# Antibody Fv variants against YddM

The target is the putative HTH-type transcriptional regulator YddM.

Target sequence: MTIMYNAPHPGELLKEYLDEISVTDAAKALGVTRANLSRILNGHTGISADMAIRLSFALDTTPEFWLNLQTQYDLWVASQQERPEIHSLFAFA

Starting Fv, with VH and VL each numbered sequentially: VH: EVQLVQSGAEVKKPGSSVKVSCKASGGSLRKYSISWVRQAPGQGLEWMGGIYPIAGDTNYAQKFQGRVTITADESTSTAYMELSSLRSEDTAVYYCARQPLFGRGDGSWGQGTLVTVSS VL: NFMLTQPHSVSESPGKTVTISCTRSSGDIRIRPVYWYQQRPGSAPTTVIYRNDKRASGVPDRFSGSIDSSSNSASLTISGLKTEDEADYYCQSSDHILGELVFGGGTKLTVL

Predicted starting complex, target first:
């Protein structure tokens, strides 16, 4: 899996899909608190494996669909940060 | 309305590969799943695999694992299906089908691409 | 995985009602939505029903879909049959974990 340019936070996609469903009703269906779901929708927390499973049942996806979106977002955000120069540990073969 | 337009019919020899394209006119692929489904003469529909372009996920039917590759190019709104090591039983009409994510609507089908594998 | 079993053919007279069944061999039919497709001879399939009971755009209201959890099956019901309804009909569902799509074997509807 390569880093996707400008990958969106998975909460943005989820919020778009819940547009006509209240956060309270969605949280109840997912079996989580409204506060927990709201943090995800607003991009303050990522999607855990447990939440990915819950979403897969509620939205007819695979669990890994959500985890892959989260991974793409995390890699894109991390790729925007500066790092010291890191070289291959085995370049002196 | 978005139409799916597939590449034209192909005649192939056994052992070769075919790559069929599926272009979505007037729309992005990101909020859809794209499936490839084939139909041999006189037979039913058989799912080969699909892609979720927004997540970069591909999924292949076990029967085709190792022979099929499905890709999507967001810049051209085009999906591709490549089937390798062709056999005569791969003669079929190949369809692409697009469905909105999470069942948010009905989907659409391409017109089909006939692939004939003969010596 | 699982199979979706449909009758090979059904027939009925114009104006009558026909029901096409789609039985899931394993796993609860309710776990994943069922879709129904119509294919006229020489044509690509078109969506008739999505998400169990929702009619696709332009599909007449005489087409309906339903789920019967007790028999682990889905049904496509066509009332007021017209000769133009003569086609092959396929149901489709998916595997929750693997995400693989499965089509039923198809049902040829003849309108006599």
């Amino acid at each position: 899996m390569t880093i996707m340019y400008n990958a969106p936070h998975p909460g943005e996609l989820l919020k778009e899909y819940l547009d006509e469903i209240s956060v309270t009703d969605a949280a109840k269906a997912l079996g989580v608190t409204r506060a927990n779901l709201s943090r995800i929708l607003n991009g303050h927390t990522g999607i855990s494996a447990d939440m990915a499973i819950r979403l897969s049942f509620a939205l007819d996806t695979t669990p890994e669909f959500w985890l892959n979106l989260q991974t793409q977002y995390d890699l894109w955000v991390a790729s925007q940060q500066e790092r010291p120069e890191i070289h291959s540990l085995f370049a002196f073969a | 309305e978005v139409q799916l337009v597939q590449s034209g019919a192909e005649v192939k020899k056994p052992g070769s590969s075919v790559k069929v394209s599926c272009k979505a006119s007037g729309g992005s692929l990101r909020k859809y799943s794209i499936s490839w489904v084939r139909q041999a003469p006189g037979q039913g529909l058989e799912w080969m695999g699909g892609i979720y372009p927004i997540a970069g996920d591909t999924n292949y039917a076990q029967k085709f694992q190792g022979r099929v590759t499905i890709t999507a190019d967001e810049s051209t709104s085009t999906a591709y299906m490549e089937l390798s090591s062709l056999r005569s039983e791969d003669t079929a009409v190949y369809y692409c089908a697009r469905q909105p994510l999470f069942g948010r609507g009905d989907g659409s089908w391409g017109q089909g691409t006939l692939v004939t594998v003969s010596s | 995985n699982f199979m979706l079993t449909q009758p090979h053919s059904v027939s009925e007279s114009p104006g009558k009602t026909v029901t096409i069944s789609c039985t899931r061999s394993s796993g609860d039919i309710r776990i994943r939505p069922v879709y129904w497709y119509q294919q006229r001879p020489g044509s690509a399939p078109t969506t008739v029903i999505y998400r169990n009971d929702k009619r696709a755009s332009g599909v007449p209201d005489r087409f309906s879909g339903s789920i019967d959890s007790s028999s682990n099956s889905a049904s496509l019901t066509i009332s007021g049959l017209k000769t133009e309804d003569e086609a092959d009909y396929y149901c489709q569902s998916s595997d929750h974990i693997l995400g693989e799509l499965v089509f039923g074997g198809g049902t040829k509807l003849t309108v006599l």

All structures and outcomes here come from computational prediction, not from an assay.

## Candidate 1: F to L at VH position 102

If VH F102 becomes L, predicted binding is poorer. In the parent, meaning the best design so far, the ring sits among target L13, Y17, L59, T61, F65 and W66. With leucine, the complex cannot be modelled reliably. This largely hydrophobic pocket probably needs a broad aromatic side chain, and F102 stays.

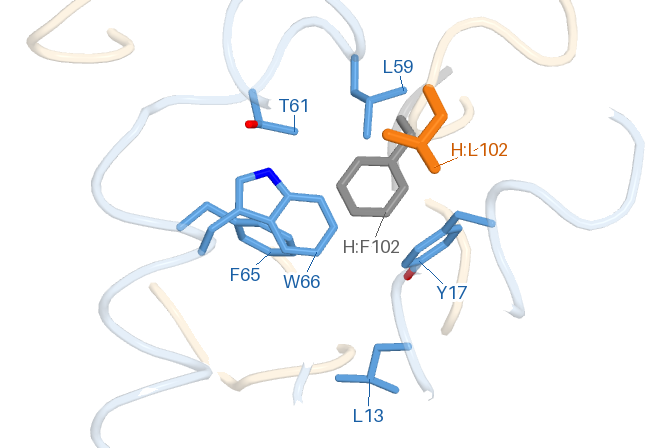
F to L at VH position 102 (old side chain gray, new orange), with target L13, Y17, L59, T61, F65 and W66 in blue. Here and below, any dashes link polar atoms that lie close in one sampled model; the discussion ignores those that don't recur across predictions.

## Candidate 2: Y to W at VH position 52

With W replacing VH Y52, the binder is predicted to grip the target about as well as the parent. Tyrosine rests against target F65. The larger tryptophan also reaches target T61, but VH I54 loses target L69. Gain and loss may cancel, and the parent is kept.

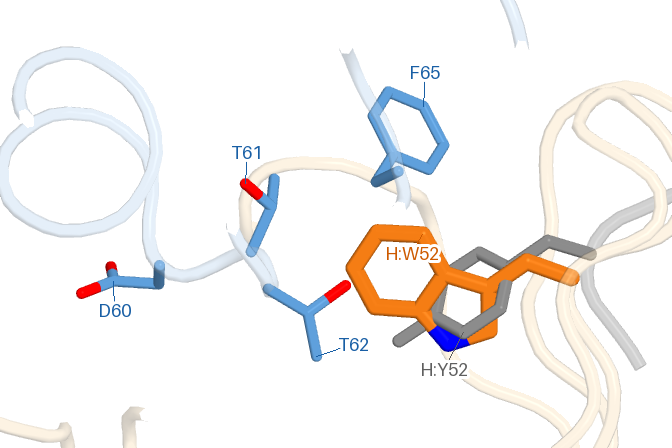
Y to W at VH position 52, with target D60, T61, T62 and F65.

## Candidate 3: D to R at VH position 57

Carrying R in place of VH D57, the binder is severely impaired in predicted binding. Aspartate hydrogen-bonds to target N68, whereas the arginine variant has no dependable placement. A long, positive side chain may fit poorly here, so D57 remains.

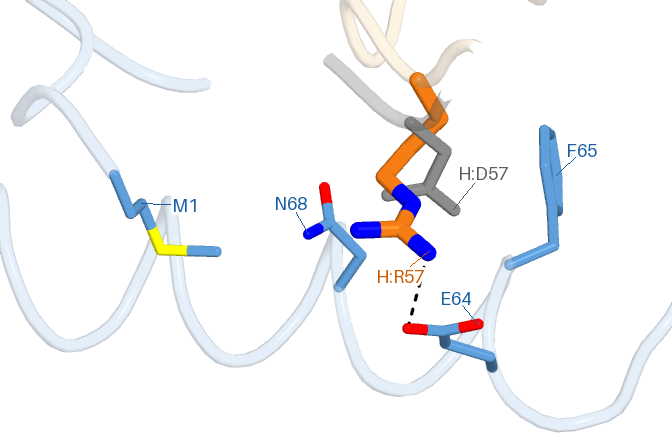
D to R at VH position 57, with target M1, E64, F65 and N68.

## Candidate 4: G to V at VH position 56

Evaluated with V for VH G56, this binder is expected to bind more strongly than the parent. Glycine grazes target Q72, and valine only brushes N68 and Q72. Elsewhere, hydrogen bonds form between the VH A55 backbone and target N68, and between VL R32 and the target S56 backbone, while VH I54 loses target L69. Valine may help by restricting a flexible loop. This candidate becomes the parent.

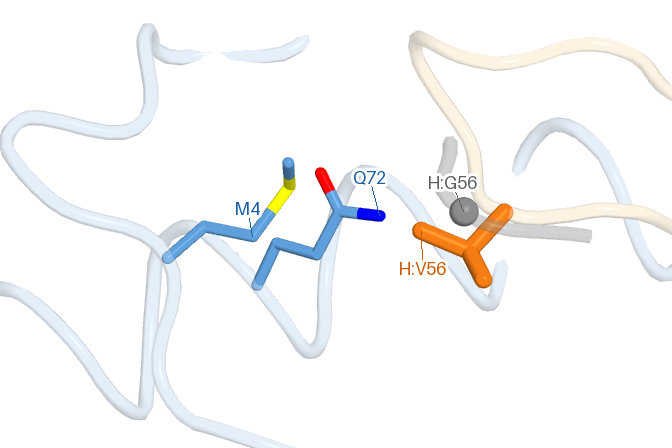
G to V at VH position 56, with target M4 and Q72.

## Candidate 5: V to T at VH position 56

Changing VH V56 to T leaves a roughly equal binder in the prediction. Both residues skim target N68 and Q72. Both also branch close to the backbone, which suggests that shape matters more here than polarity. V56 is retained.

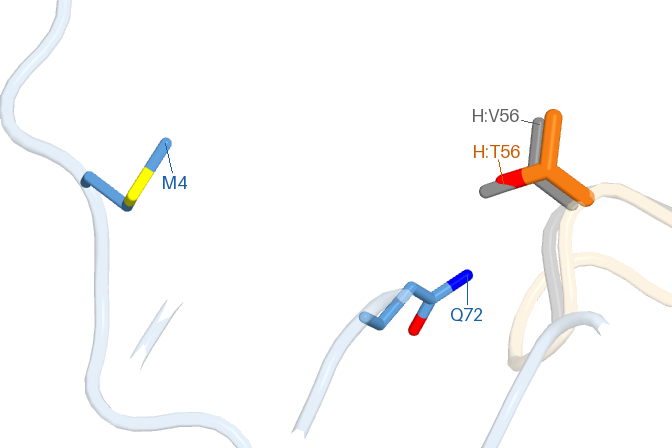
V to T at VH position 56, with target M4 and Q72.

## Candidate 6: R to T at VH position 104, S to R at VL position 94

In the mutant with VH T104 and VL R94, predicted binding is enhanced. VH R104 hydrogen-bonds to the target E16 backbone, whereas threonine lies against target Y17. VL S94 has no lasting contact, but arginine reaches target D60 and forms a salt bridge. Meanwhile, VL R32 loses its hydrogen bond to the D60 backbone, and VL H96 lets go of target S56.

The new charge pair and the contact with the tyrosine ring could each help, but their effects cannot be separated. Both mutations pass into the new parent.

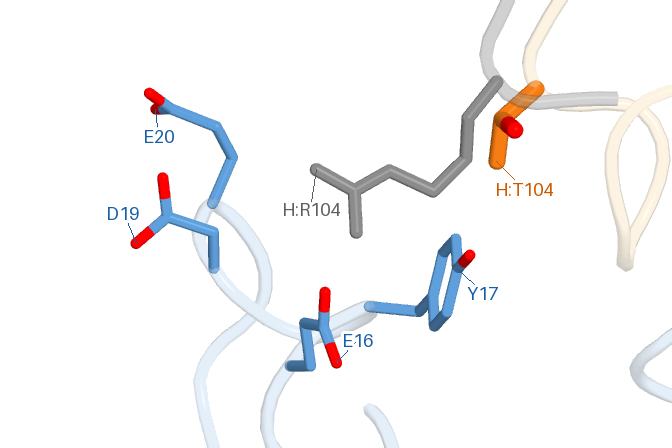
R to T at VH position 104, with target E16, Y17, D19 and E20.

## Candidate 7: I to N at VH position 54

If VH I54 becomes N, binding is expected to be far poorer. Isoleucine nestles against target L13 and F65, while the variant yields no trustworthy complex. A polar amide probably gives up water here without finding hydrogen-bond partners. I54 stays.

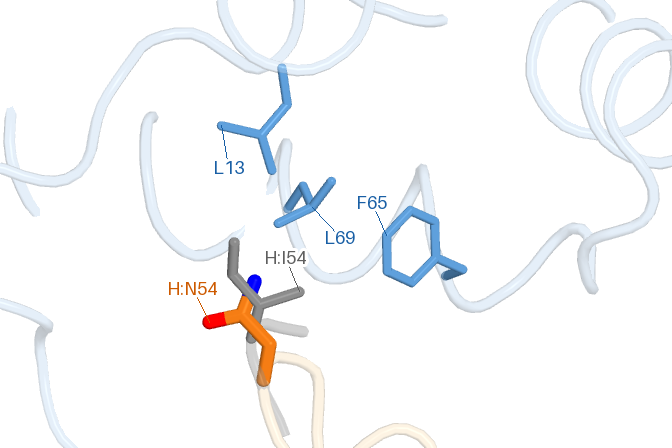
I to N at VH position 54, with target L13, F65 and L69.

## Candidate 8: I to R at VH position 54, R to V at VL position 94

With VH R54 and VL V94, the binder's predicted grip is far worse, and its position on the target is uncertain. Arginine puts a charge where isoleucine meets hydrophobic target L13 and F65, and valine cannot keep the salt bridge to target D60. Either could be costly, and neither is kept.

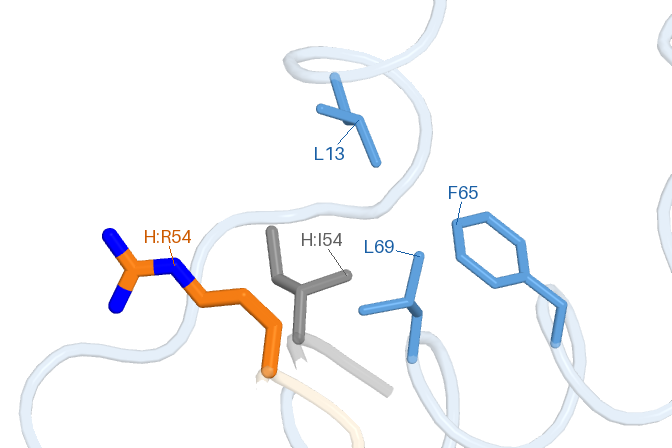
I to R at VH position 54, laid onto the parent's pose, with target L13, F65 and L69.

## Candidate 9: T to V at VH position 104, H to R at VL position 96

Carrying VH V104 and VL R96, the binder is greatly impaired in modelled binding. Each keeps its predecessor's target partner, Y17 and F57 respectively. However, VL I31 loses F57, and VL R32 trades its hydrogen bonds to the target backbone at S56 and T61 for bonding at F57. Another arginine may disturb this already positive part of VL, though the valine could also contribute. The parent stands.

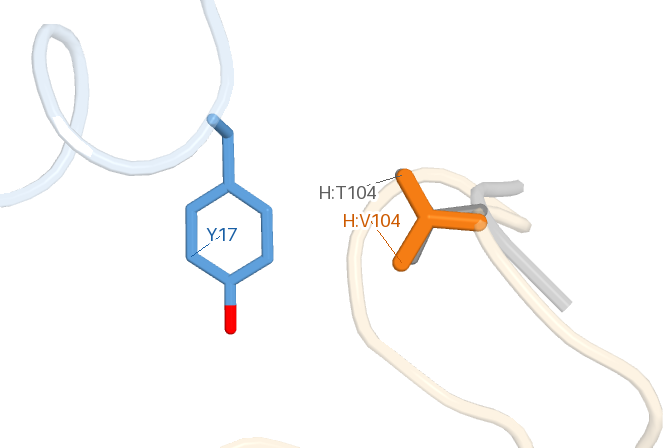
T to V at VH position 104, with target Y17.

## Candidate 10: F to M at VH position 102

Evaluated with M for VH F102, this binder is predicted to bind far more weakly than the parent. Methionine still touches target Y17, L59, T61, F65 and W66, although VH L101 loses target L13. The contacts alone hardly explain so large a drop. Together with the leucine result, it suggests that hydrophobicity cannot substitute for a flat, rigid ring. F102 is retained.

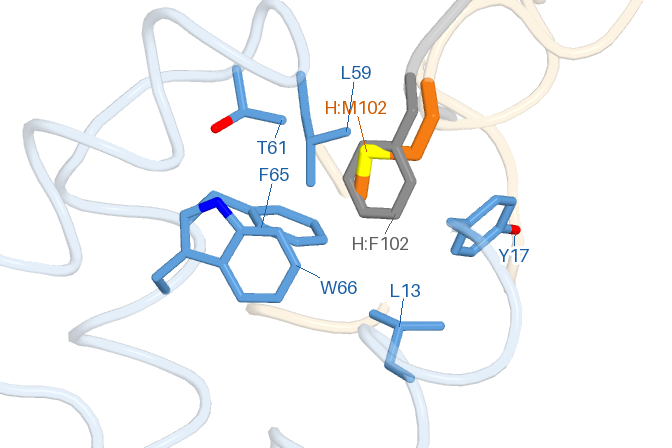
F to M at VH position 102, with target L13, Y17, L59, T61, F65 and W66.

## Candidate 11: I to L at VH position 54, R to K at VL position 32

Introducing VH L54 and VL K32 leaves a much weaker predicted binder. Leucine keeps target L13 but loses F65. Lysine keeps the salt bridge to target D60 and the bond to the S56 backbone, but loses F57 and the T61 backbone. VL I31 also parts from F57.

Both mutations look conservative, yet leucine branches differently and lysine lacks arginine's broad hydrogen-bonding head. Either difference may matter, and the parent is unchanged.

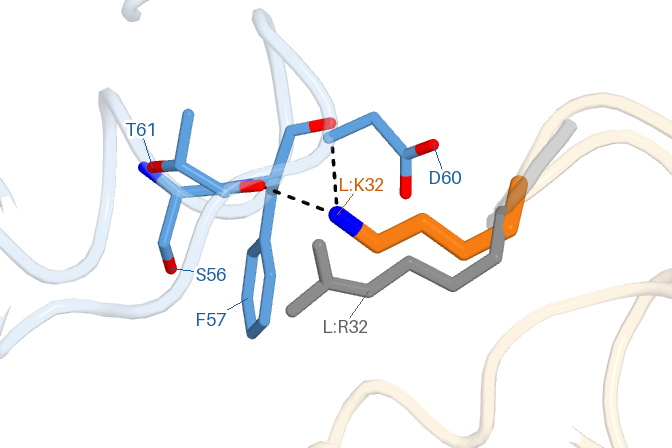
R to K at VL position 32, with target S56, F57, D60 and T61.

## Candidate 12: D to Y at VH position 57, E to I at VL position 100

In the mutant with VH Y57 and VL I100, computed binding is roughly preserved. In this parent, VH D57 hydrogen-bonds to target T62 and lies against E64 and F65. Tyrosine instead covers T62, E64 and N68. VL position 100 makes no stable contact either way.

VH I54 gains target L69 and VH V56 settles against target M4 and Q72, but VH A55 loses its backbone hydrogen bonds and VL H96 loses target F57. These exchanges may balance, and a negative charge at VH position 57 appears dispensable. Neither mutation is carried forward.

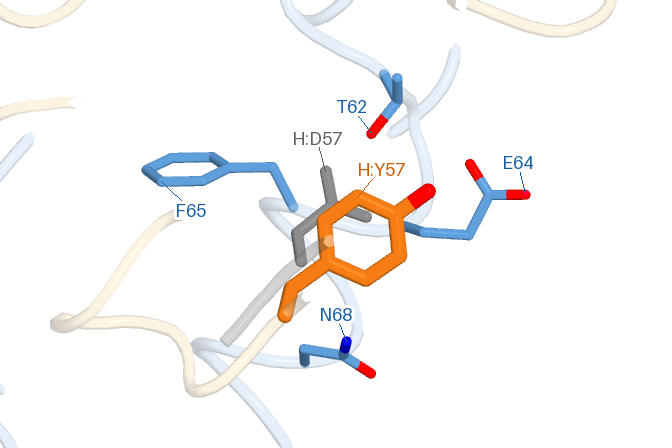
D to Y at VH position 57, with target T62, E64, F65 and N68.

## Candidate 13: L to Y at VH position 101, I to L at VL position 31

If VH Y101 and VL L31 are introduced, predicted binding is much poorer. VH L101 touches target L13 and F65, whereas tyrosine touches Y17 and F65. VH F102 loses F65, VH T104 loses Y17, and the VH V56 backbone loses its bond to target N68. VL L31 meets target F57 as isoleucine does. The bulky tyrosine may displace its neighbors, but this pair alone cannot establish that. The parent is kept.

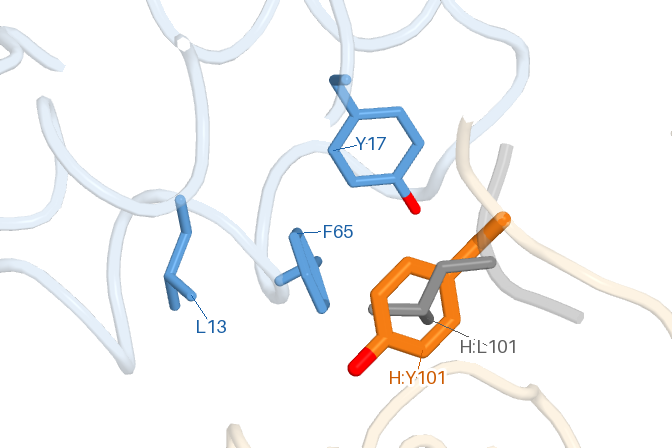
L to Y at VH position 101, with target L13, Y17 and F65.

## Candidate 14: P to D at VL position 33, I to L at VL position 97

With VL D33 and L97, the binder is expected to grip the target far worse. Proline rests against target D60, so aspartate brings two negative charges close together. VL position 97 has no persistent contact before or after. VH Y52 gains target T61, but VH V56 loses its bond to target N68 and VH L101 loses target L13. Repulsion is a plausible cause, though it is not tested alone. Both mutations are dropped.

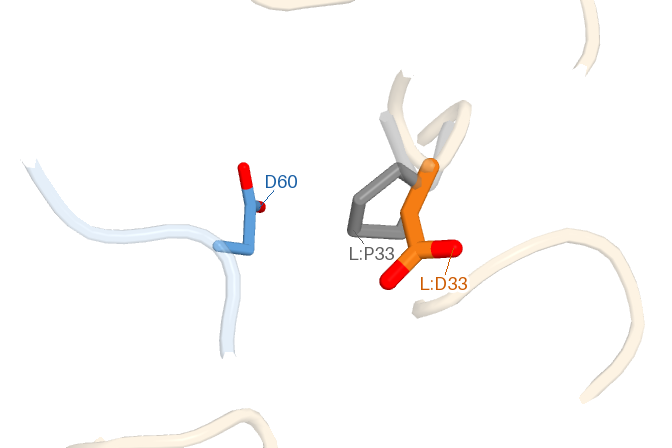
P to D at VL position 33, with target D60.

## Candidate 15: K to Y at VH position 31

Carrying Y in place of VH K31, the binder is sharply impaired in predicted binding. Lysine forms a salt bridge with target E16, while the uncharged tyrosine leans on target L13. Among other shifts, VH F102 loses target L59, and VH D57 approaches the like-charged target E64. The salt bridge may help hold the wider interface in register, and K31 stays.

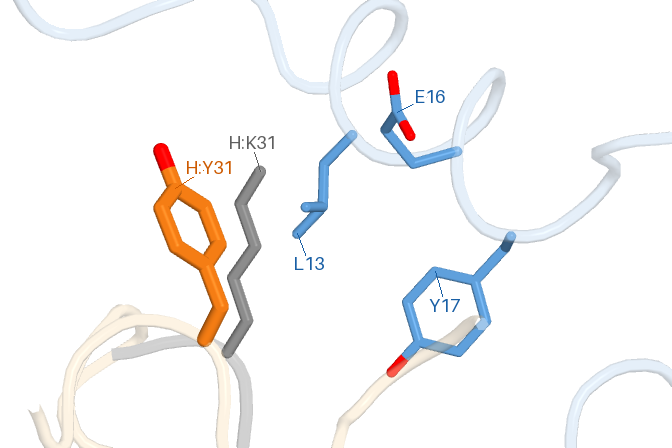
K to Y at VH position 31, with target L13, E16 and Y17.

## Candidate 16: I to L at VL position 31

Evaluated with L for VL I31 alone, this binder is predicted to bind more strongly than the parent. Both isomers contact target F57, but VL R94 now also presses against target D60, perhaps because leucine lets the neighboring loops settle closer. The mutation is kept. Its result also points to VH Y101, alone or in combination, as the liability in candidate 13.

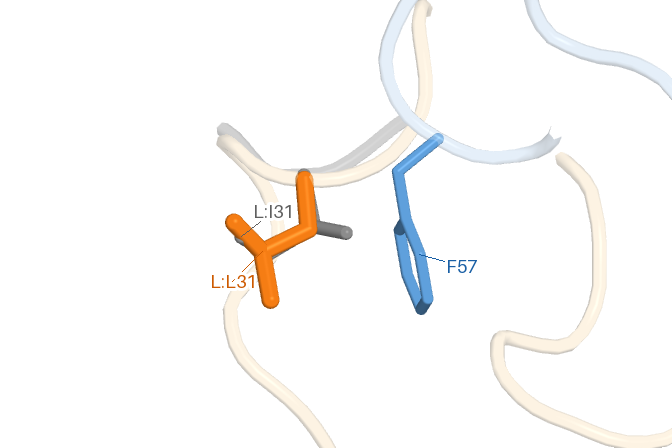
I to L at VL position 31, with target F57.

## The final design and what YddM wants

Candidate 16 is the best design overall, with far better predicted binding than the start and a moderately confident modelled interface. It carries G to V at VH position 56, R to T at VH position 104, I to L at VL position 31 and S to R at VL position 94.

Final Fv: VH: EVQLVQSGAEVKKPGSSVKVSCKASGGSLRKYSISWVRQAPGQGLEWMGGIYPIAVDTNYAQKFQGRVTITADESTSTAYMELSSLRSEDTAVYYCARQPLFGTGDGSWGQGTLVTVSS VL: NFMLTQPHSVSESPGKTVTISCTRSSGDIRLRPVYWYQQRPGSAPTTVIYRNDKRASGVPDRFSGSIDSSSNSASLTISGLKTEDEADYYCQSRDHILGELVFGGGTKLTVL

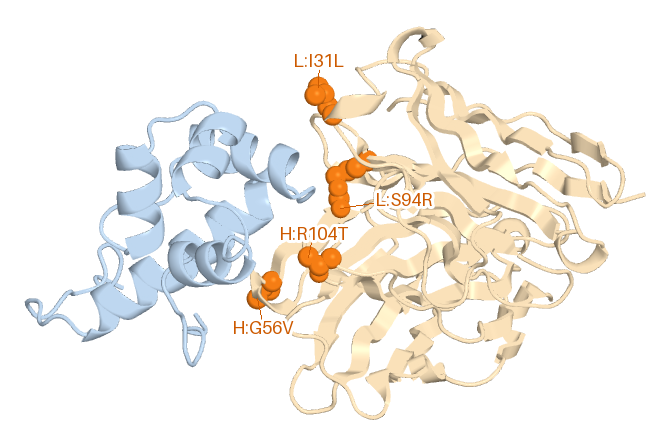
The final complex, with the target pale blue, the binder pale orange and side chains that differ from the start as orange spheres.

On the target's hydrophobic face around L13, Y17, F65 and W66, the predictions favor closely fitted VH side chains: aromatic F102, branched, nonpolar I54 and probably a modest-sized L101. VH position 52 accepts Y or W, and position 56 suits V or T. Nearby, positive VH K31 pairs with target E16, and compact VH T104 lies against target Y17.

Around target D60, they favor VL R32 and R94 for salt bridges and backbone hydrogen bonds, with uncharged VL P33 alongside. VL L31 and H96 cover target F57.

The predictions argue against replacing the VH F102 ring, making VH position 54 polar, putting arginine at VH position 57 or giving up the VH K31 salt bridge. Paired mutations suggest, less certainly, avoiding extra bulk at VH position 101, lysine at VL position 32, an acid at VL position 33 and arginine at VL position 96.